# Recognizing a helical surface of a bacterial globin with a nanobody

A helical surface rich in alanine, serine and threonine offers a binder only short side chains to grip, with charged groups close by. That is the problem posed by this site on a globin from Xanthomonadales, examined here through a ranked series of nanobody variants. All structures and effects on binding come from computation, not experiment.

Target sequence: MSDPYSDLQQSYGRCLRGKGFIERFYEVFMASNTEVAAMFARTDFQKQRLALRRGISVAIFHAAGSSVVKRSMEQMAAVHSQGGRCPVAPHLYPYWIDSLITVIAETDEQADEALLTRWREAMDVAIGTFVQGYRTVQ

Starting nanobody: QLQLVESGGGLVQAGGSLRLSCTASGSTFGMGWFRQGPGKEREFVASINVGTGITYYVDSVKGRFTISRDNAKNTLYLQMNSLKSEDTAVYYCAATYGAGGEVVLHWGKGTRVTVSS

A model of the two together, with the target as the first chain:
């Protein structure tokens, strides 16, 4: 019996042990798209950092099939829906995932193409949930 | 410091065309167009990633507007066809660039587009 994404948990742990992983992700994400940069121009940076860090961890457990994070995933999907507090239009998620993979590749010296592919697969599960929930009536 | 200079705005009849230009004084990571109509909040129109060339458009302008960039001239364009009265707005060029080790969003002064019906 094995955790299907224990390699991603280890990779994420390596990324987080160095200071600045979340900050670097933000730099890359904001640079990728002016719409993204405009969204975050007034956002509390500390709150964003905490929310993103937890959100990535939740997404890994969700992709692994863990029911423990079901409520957290539902709450995140609702927050980012069209009628939510912090809506994220579905077309922005490709910039989000590309930025995340870029920063993982910069930070995790053990990551190879196979690991980055698995990261993308796992994050696509969570992104699919958010996209599917975007236009639901709140 | 980055400078963004827009041009190409004006008065045009509905169904007509305009081409907006925005010249940047230095390197950028991404560029895009936003607009602000009378009494409205500034809204996104289109973007281009300078490194990858990937573009995106808000649904209301798809098929009518085309964003492009001349890398040699550091100039962003917005070709606006089949203009509607709803397109009346001040159009702002926006760019992301590096300053002081951080990513900064910078705005042009804007160029006004008026579409008469």
């Amino acid at each position: 019996m094995s955790d299907p994404y224990s390699d991603l948990q280890q990779s994420y742990g390596r990324c987080l042990r160095g200071k600045g992983f979340i900050e670097r992700f933000y730099e890359v994400f904001m640079a990728s798209n002016t719409e993204v940069a405009a969204m975050f121009a007034r956002t509390d940076f500390q709150k964003q950092r905490l929310a993103l860090r937890r959100g990535i961890s939740v997404a890994i457990f969700h992709a692994a099939g863990s029911s423990v994070v079901k409520r957290s995933m539902e709450q995140m999907a609702a927050v980012h829906s069209q009628g939510g507090r912090c809506p994220v239009a579905p077309h922005l998620y490709p910039y989000w995932i590309d930025s995340l993979i870029t920063v993982i590749a910069e930070t995790d010296e053990q990551a190879d193409e196979a690991l980055l592919t698995r990261w993308r697969e796992a994050m696509d599960v969570a992104i699919g949930t958010f996209v599917q929930g975007y236009r639901t009536v709140q | 410091q980055l400078q963004l200079v827009e041009s190409g705005g004006g008065l045009v009849q509905a169904g007509g065309s305009l081409r907006l230009s925005c010249t940047a004084s230095g390197s950028t990571f991404g560029m895009g167009w936003f607009r602000q109509g009378p009494g409205k909040e500034r809204e996104f129109v289109a973007s281009i990633n300078v490194g990858t060339g990937i573009t995106y458009y808000v649904d209301s302008v798809k098929g009518r507007f085309t964003i492009s960039r001349d890398n040699a001239k550091n100039t962003l364009y917005l070709q606006m066809n089949s203009l509607k009265s709803e397109d009346t707005a001040v159009y702002y060029c926006a760019a992301t660039y590096g300053a002081g080790g951080e990513v900064v969003l910078h705005w042009g002064k804007g160029t006004r587009v008026t579409v008469s019906s």

Numbering is sequential along each chain and follows no antibody scheme. In the starting model, the binder's Phe29, Phe34, Phe44, Val103, Leu105 and Trp107 rest on the target between Glu27 and Ala38. Binder Asn49 hydrogen-bonds to the backbone of target Ser32, and binder Tyr56 to target His91. Each candidate is built from and compared with the reference, the best design so far, which is initially the starting nanobody.

## Leu105 to Asp

Replacing binder Leu105 with Asp is predicted to destabilize the complex greatly. The leucine lies against target Thr34, Ala37 and Ala38, whereas the candidate cannot be placed reliably. A carboxylate would probably shed water beside these methyl groups and receive little in return. Leucine stays.

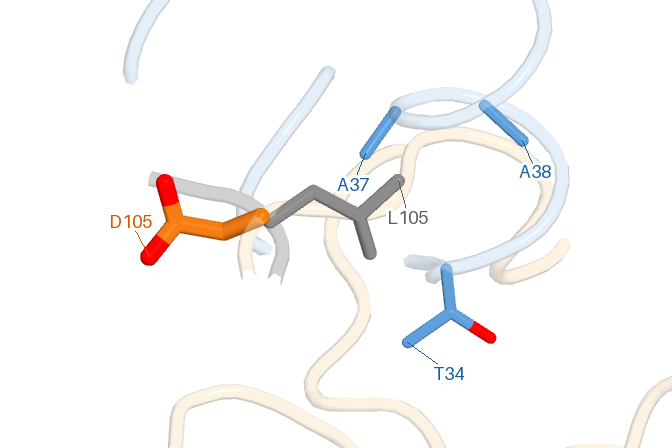
Leu105 to Asp, laid onto the reference pose, with the old side chain gray, the new one orange, and target Thr34, Ala37 and Ala38 blue. Each close-up shows one of several predicted models, with close polar atoms joined by dashes; some don't hold up in repeat predictions, and the text doesn't count them.

## Gly32 to Asn

Changing binder Gly32 to Asn seems, in the model, to hurt binding badly. The glycine only grazes target Thr34, and no dependable binding geometry emerges with asparagine. A side chain may not fit here, or the binder may need glycine's backbone freedom. The reference is unchanged.

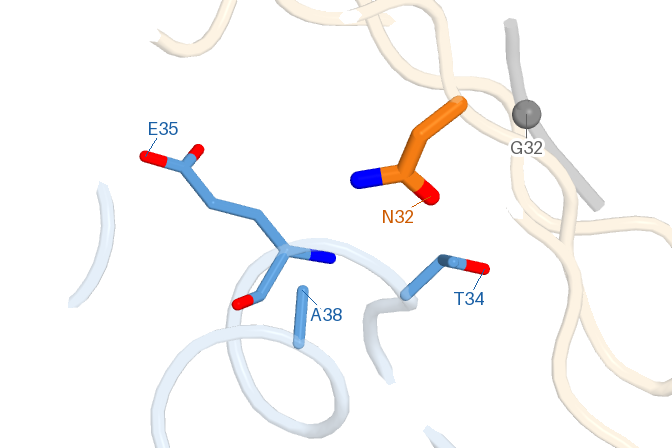
Gly32 to Asn, with target Thr34, Glu35 and Ala38.

## Leu105 to Met

Against the reference, binder Leu105 to Met is predicted to be weaker. Leucine's packing on target Thr34, Ala37 and Ala38 gives way to an uncertain arrangement. Methionine costs less than aspartate, which suggests that nonpolar character helps but that leucine's branched shape also matters. The candidate is set aside.

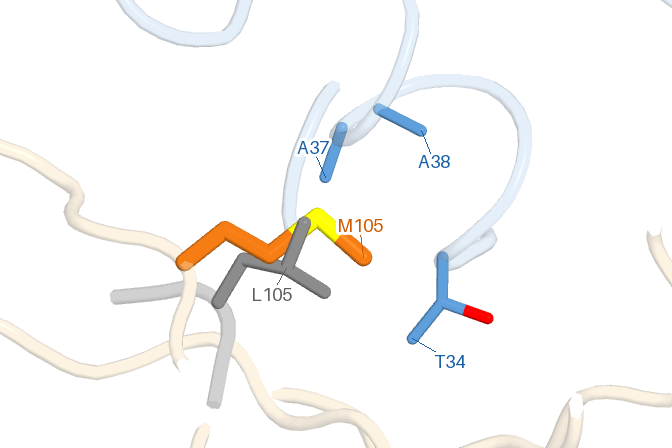
Leu105 to Met, beside target Thr34, Ala37 and Ala38.

## Ser47 to Gln and Thr96 to Tyr

Ser47 to Gln and Thr96 to Tyr, applied together to the nanobody, are expected to yield a much looser binder. Ser47 lightly touches target Asn33, Thr34 and Tyr95, while Thr96 brushes target Met30, Ala31, Thr34 and Ala37. The candidate has no well-defined placement. Either larger side chain could crowd the interface, but their effects cannot be separated, and neither is kept.

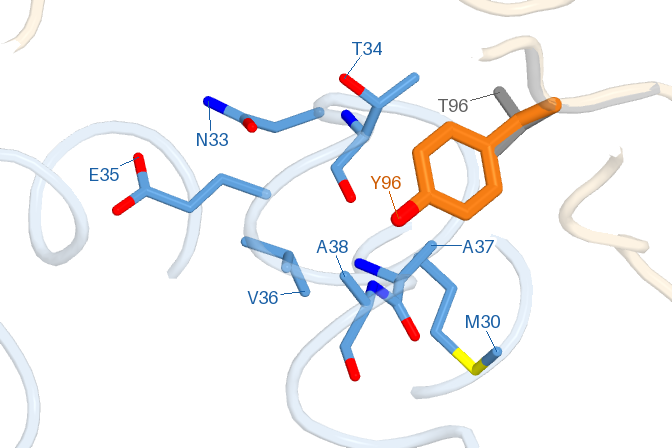
Thr96 to Tyr, laid onto the reference pose, with target Met30 and Asn33 through Ala38.

## Ser47 to His and Asn49 to Tyr

The computed outcome of binder Ser47 to His with Asn49 to Tyr is a far less stable complex. The reference has Ser47's glancing contacts and Asn49's hydrogen bond to the backbone of target Ser32, but the candidate's contacts cannot be assigned with confidence. Loss of that bond or the bulk of either ring could be responsible. Both replacements are dropped.

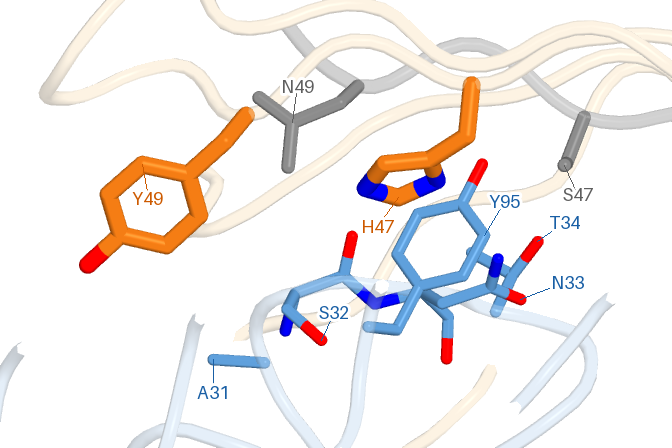
Ser47 to His and Asn49 to Tyr, with target Ala31 through Thr34 and Tyr95.

## Ala95 to Arg

Binder Ala95 to Arg appears to hurt predicted binding severely. Alanine just reaches target Thr34, and with arginine the model finds no convincing fit. A long, charged side chain may be hard to accommodate so near the nonpolar contacts around that threonine. Alanine is retained.

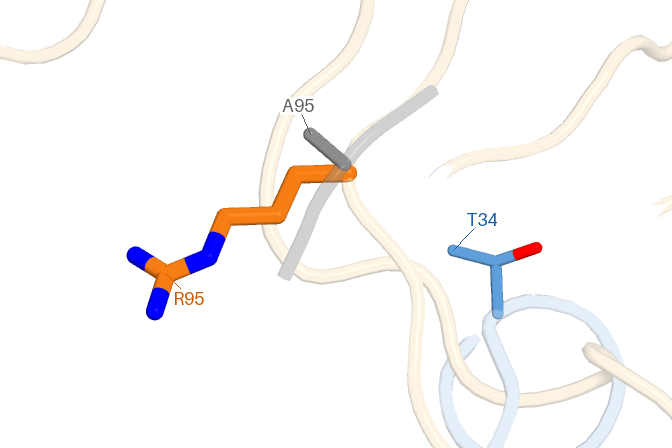
Ala95 to Arg, laid onto the reference pose beside target Thr34.

## Gly98 to Arg

Compared with the reference, binder Gly98 to Arg is predicted to be stronger. Glycine makes no lasting contact with the target, whereas arginine forms a salt bridge with target Glu27. It also approaches the like charge of target Arg24, but the attraction apparently outweighs the repulsion. This candidate becomes the reference.

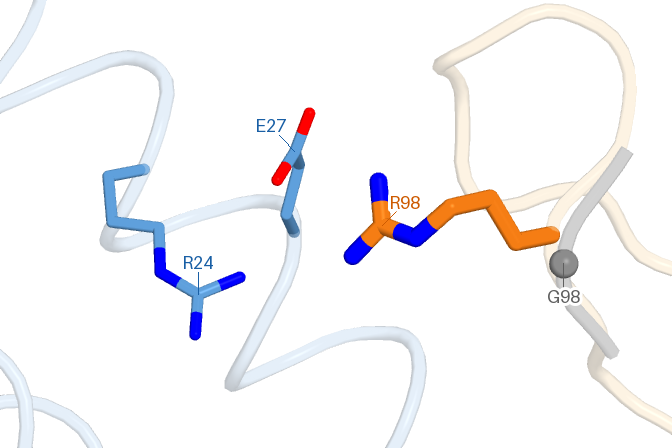
Gly98 to Arg, with target Arg24 and Glu27.

## Thr96 to Ser

Thr96 to Ser in the nanobody yields a much looser binder in the calculation. In the reference carrying Arg98, Thr96 hydrogen-bonds to the backbone of target Ala31. Serine keeps a hydroxyl, yet the candidate's position on the target is unresolved. Threonine's methyl group may orient the hydroxyl or supply packing of its own. Threonine stays.

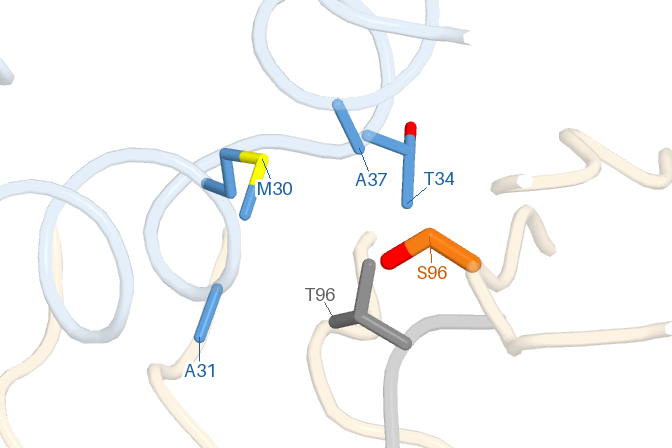
Thr96 to Ser, with target Met30, Ala31, Thr34 and Ala37.

## Gly30 to Ser and Ser47 to Gly

Together, binder Gly30 to Ser and Ser47 to Gly are predicted to stabilize the complex greatly. Gly30 only skims target Ala31 and Thr34, while Ser30 hydrogen-bonds to the Ala31 backbone and rests against target Asn33. At binder position 47, serine's faint contacts with target Asn33 and Thr34 give way to no persistent contact.

The new hydrogen bond is a plausible source of the gain, but so is relief of crowding at position 47, and neither replacement is tested alone. Both enter the reference alongside Arg98.

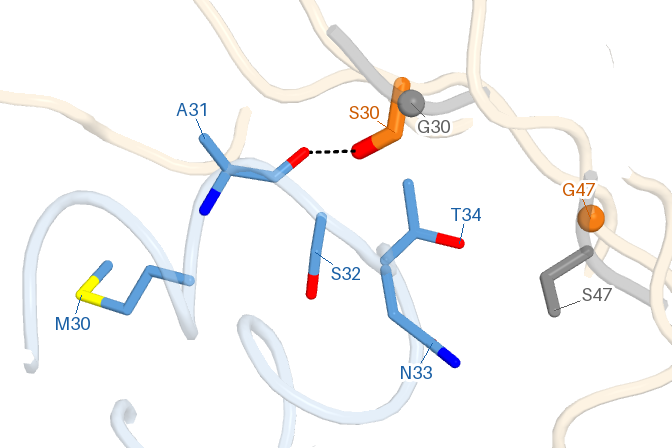
Gly30 to Ser and Ser47 to Gly, with target Met30 through Thr34.

## Gly32 to His

Binder Gly32 to His looks very harmful to modelled binding. Glycine's slight contact with target Thr34 is exchanged for a complex of doubtful geometry. Histidine and asparagine fare alike despite their different shapes, which points to a need for glycine's small size or flexibility. The reference stands.

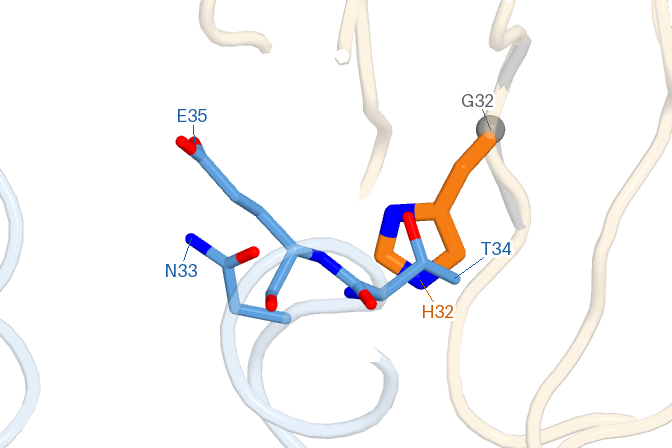
Gly32 to His, laid onto the reference pose, with target Asn33, Thr34 and Glu35.

## Ser30 to Phe

Relative to the reference, binder Ser30 to Phe is computed to be far weaker. Serine bonds to the backbone of target Ala31 and lies against target Asn33, whereas the candidate settles into no trustworthy orientation. Phenylalanine lacks the hydroxyl, and its ring is probably too large for so close an approach. Serine is kept.

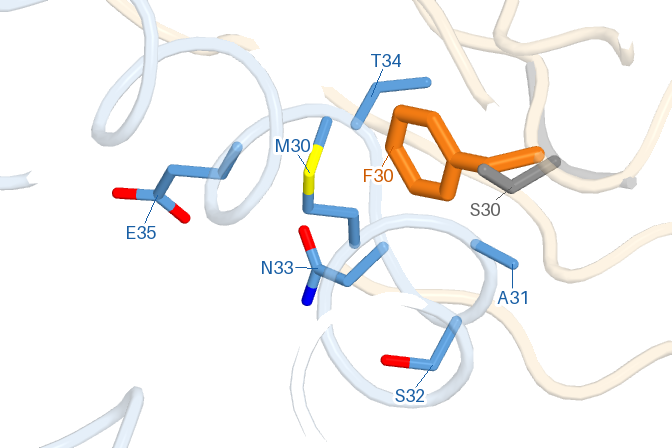
Ser30 to Phe, laid onto the reference pose, with target Met30 through Glu35.

## Leu105 to Lys

Leu105 to Lys, applied to the nanobody, is expected to give a far looser binder. Leucine covers target Thr34, Ala37 and Ala38, while no reliable contacts can be drawn for lysine. Charges of either sign carry a large penalty and methionine a smaller one, consistent with a nonpolar patch that also selects for shape. Leucine remains.

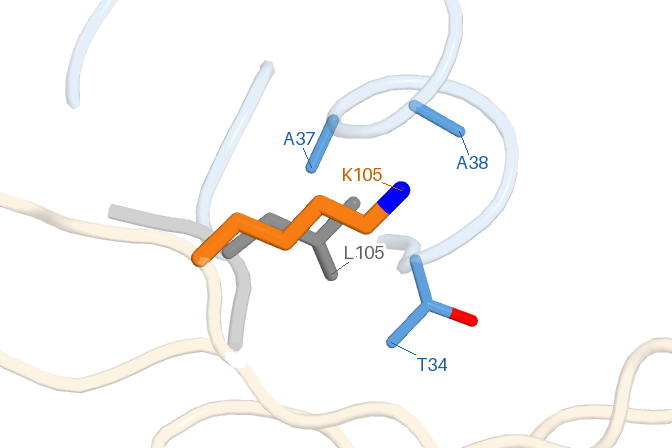
Leu105 to Lys, laid onto the reference pose, with target Thr34, Ala37 and Ala38.

## Ala94 to Thr and Ala95 to Tyr

Binder Ala94 to Thr with Ala95 to Tyr destabilizes the modelled complex. Both positions make only marginal contact with target Thr34 before and after, so the contacts do not explain the loss. The pair costs less than arginine alone at position 95, though against a different reference, hinting that size is not the only factor there. Neither replacement is carried forward.

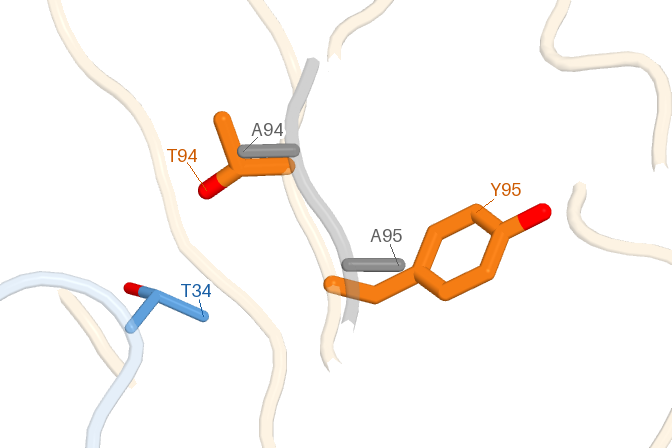
Ala94 to Thr and Ala95 to Tyr, with target Thr34.

## Val103 to Phe

Binder Val103 to Phe seems to damage predicted binding heavily. Like valine, the ring lies on target Glu27, Met30 and Ala31, but contacts change elsewhere. Binder Thr96 loses its hydrogen bond to the Ala31 backbone, and binder Leu105 loses its packing against target Thr34. Binder Tyr56 gains a hydrogen bond to the Thr34 backbone.

The larger side chain probably shifts the nanobody on the target, at a cost the new bond does not repay. Valine is retained.

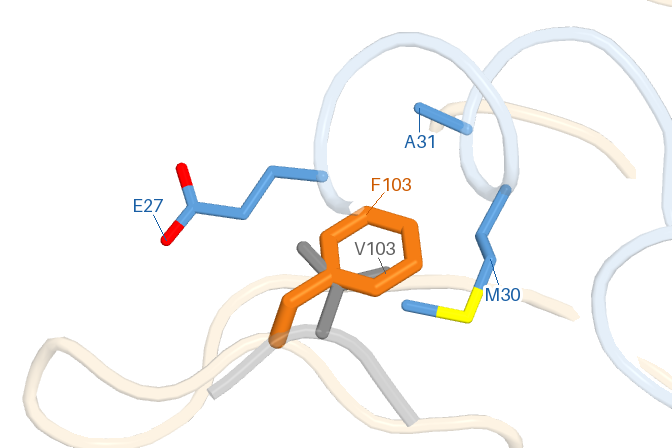
Val103 to Phe, with target Glu27, Met30 and Ala31.

## Thr55 to Ile

Set against the reference, binder Thr55 to Ile is predicted to be stronger. Neither residue touches the target consistently, so direct contacts offer no explanation. Isoleucine keeps threonine's branching near the backbone and might influence the neighbouring binder Tyr56, but that is conjecture. The candidate becomes the reference.

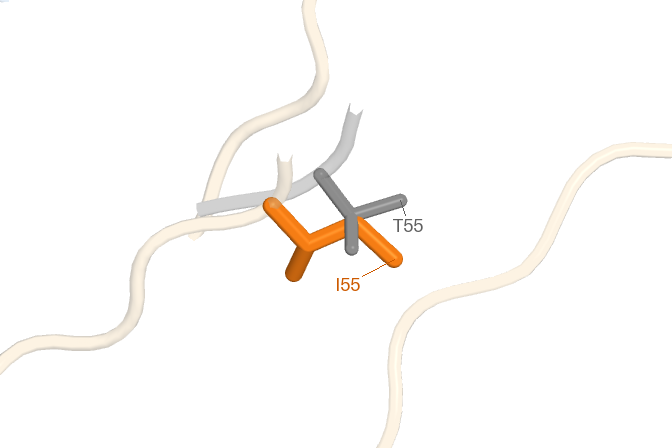
Thr55 to Ile, with no target residue near enough to be drawn.

## Ala94 to Arg

Ala94 to Arg in the nanobody is computed to yield a much looser binder. Alanine is in faint contact with target Thr34, and the candidate's binding mode is left uncertain. Arginine's length or charge may disturb the binder's own packing beneath the interface. The replacement is not adopted.

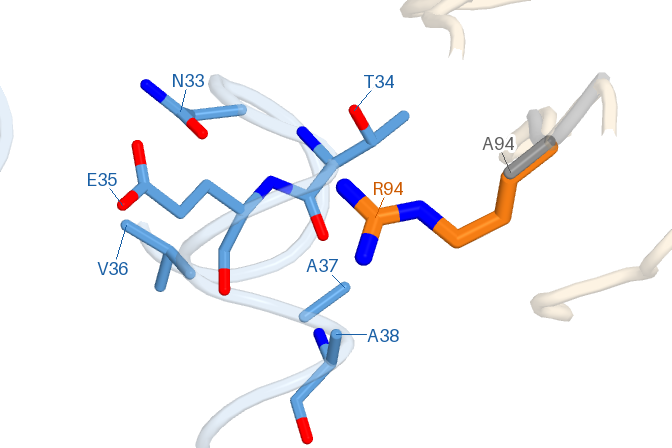
Ala94 to Arg, laid onto the reference pose, with target Asn33 through Ala38.

## The resulting design

The best design overall combines Gly30 to Ser, Ser47 to Gly, Thr55 to Ile and Gly98 to Arg. It is predicted to bind far better than the starting nanobody, and its interface is modelled with confidence.

Final sequence: QLQLVESGGGLVQAGGSLRLSCTASGSTFSMGWFRQGPGKEREFVAGINVGTGIIYYVDSVKGRFTISRDNAKNTLYLQMNSLKSEDTAVYYCAATYRAGGEVVLHWGKGTRVTVSS

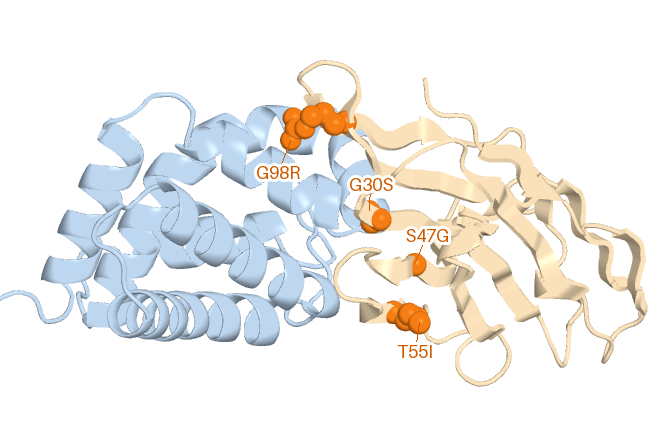
The whole final complex, with the target pale blue, the binder pale orange, and side chains that differ from the start as orange spheres.

## What this target asks of a binder

The predictions favor closely fitted nonpolar side chains over the helical surface. Binder Leu105 suits target Thr34, Ala37 and Ala38, and the compact Val103 suits target Glu27, Met30 and Ala31. Binder Phe29, Phe34 and Phe44 add packing, and Tyr56 engages target His91, although these aromatic positions are never varied.

The favored polar contacts run from short side chains to the target's backbone: binder Ser30 and Thr96 to Ala31, and binder Asn49 to Ser32. Arginine at binder position 98 adds a salt bridge to target Glu27. The predictions also favor binder Ile55, for no evident reason, and Gly47, which is assessed only together with Ser30.

On the binder, they disfavor charge or methionine at position 105, phenylalanine at 30 or 103, and serine at 96. They also favor keeping Gly32, Ala94 and Ala95 small where they approach target Thr34, since a residue that scarcely touches the target may still have little room to grow.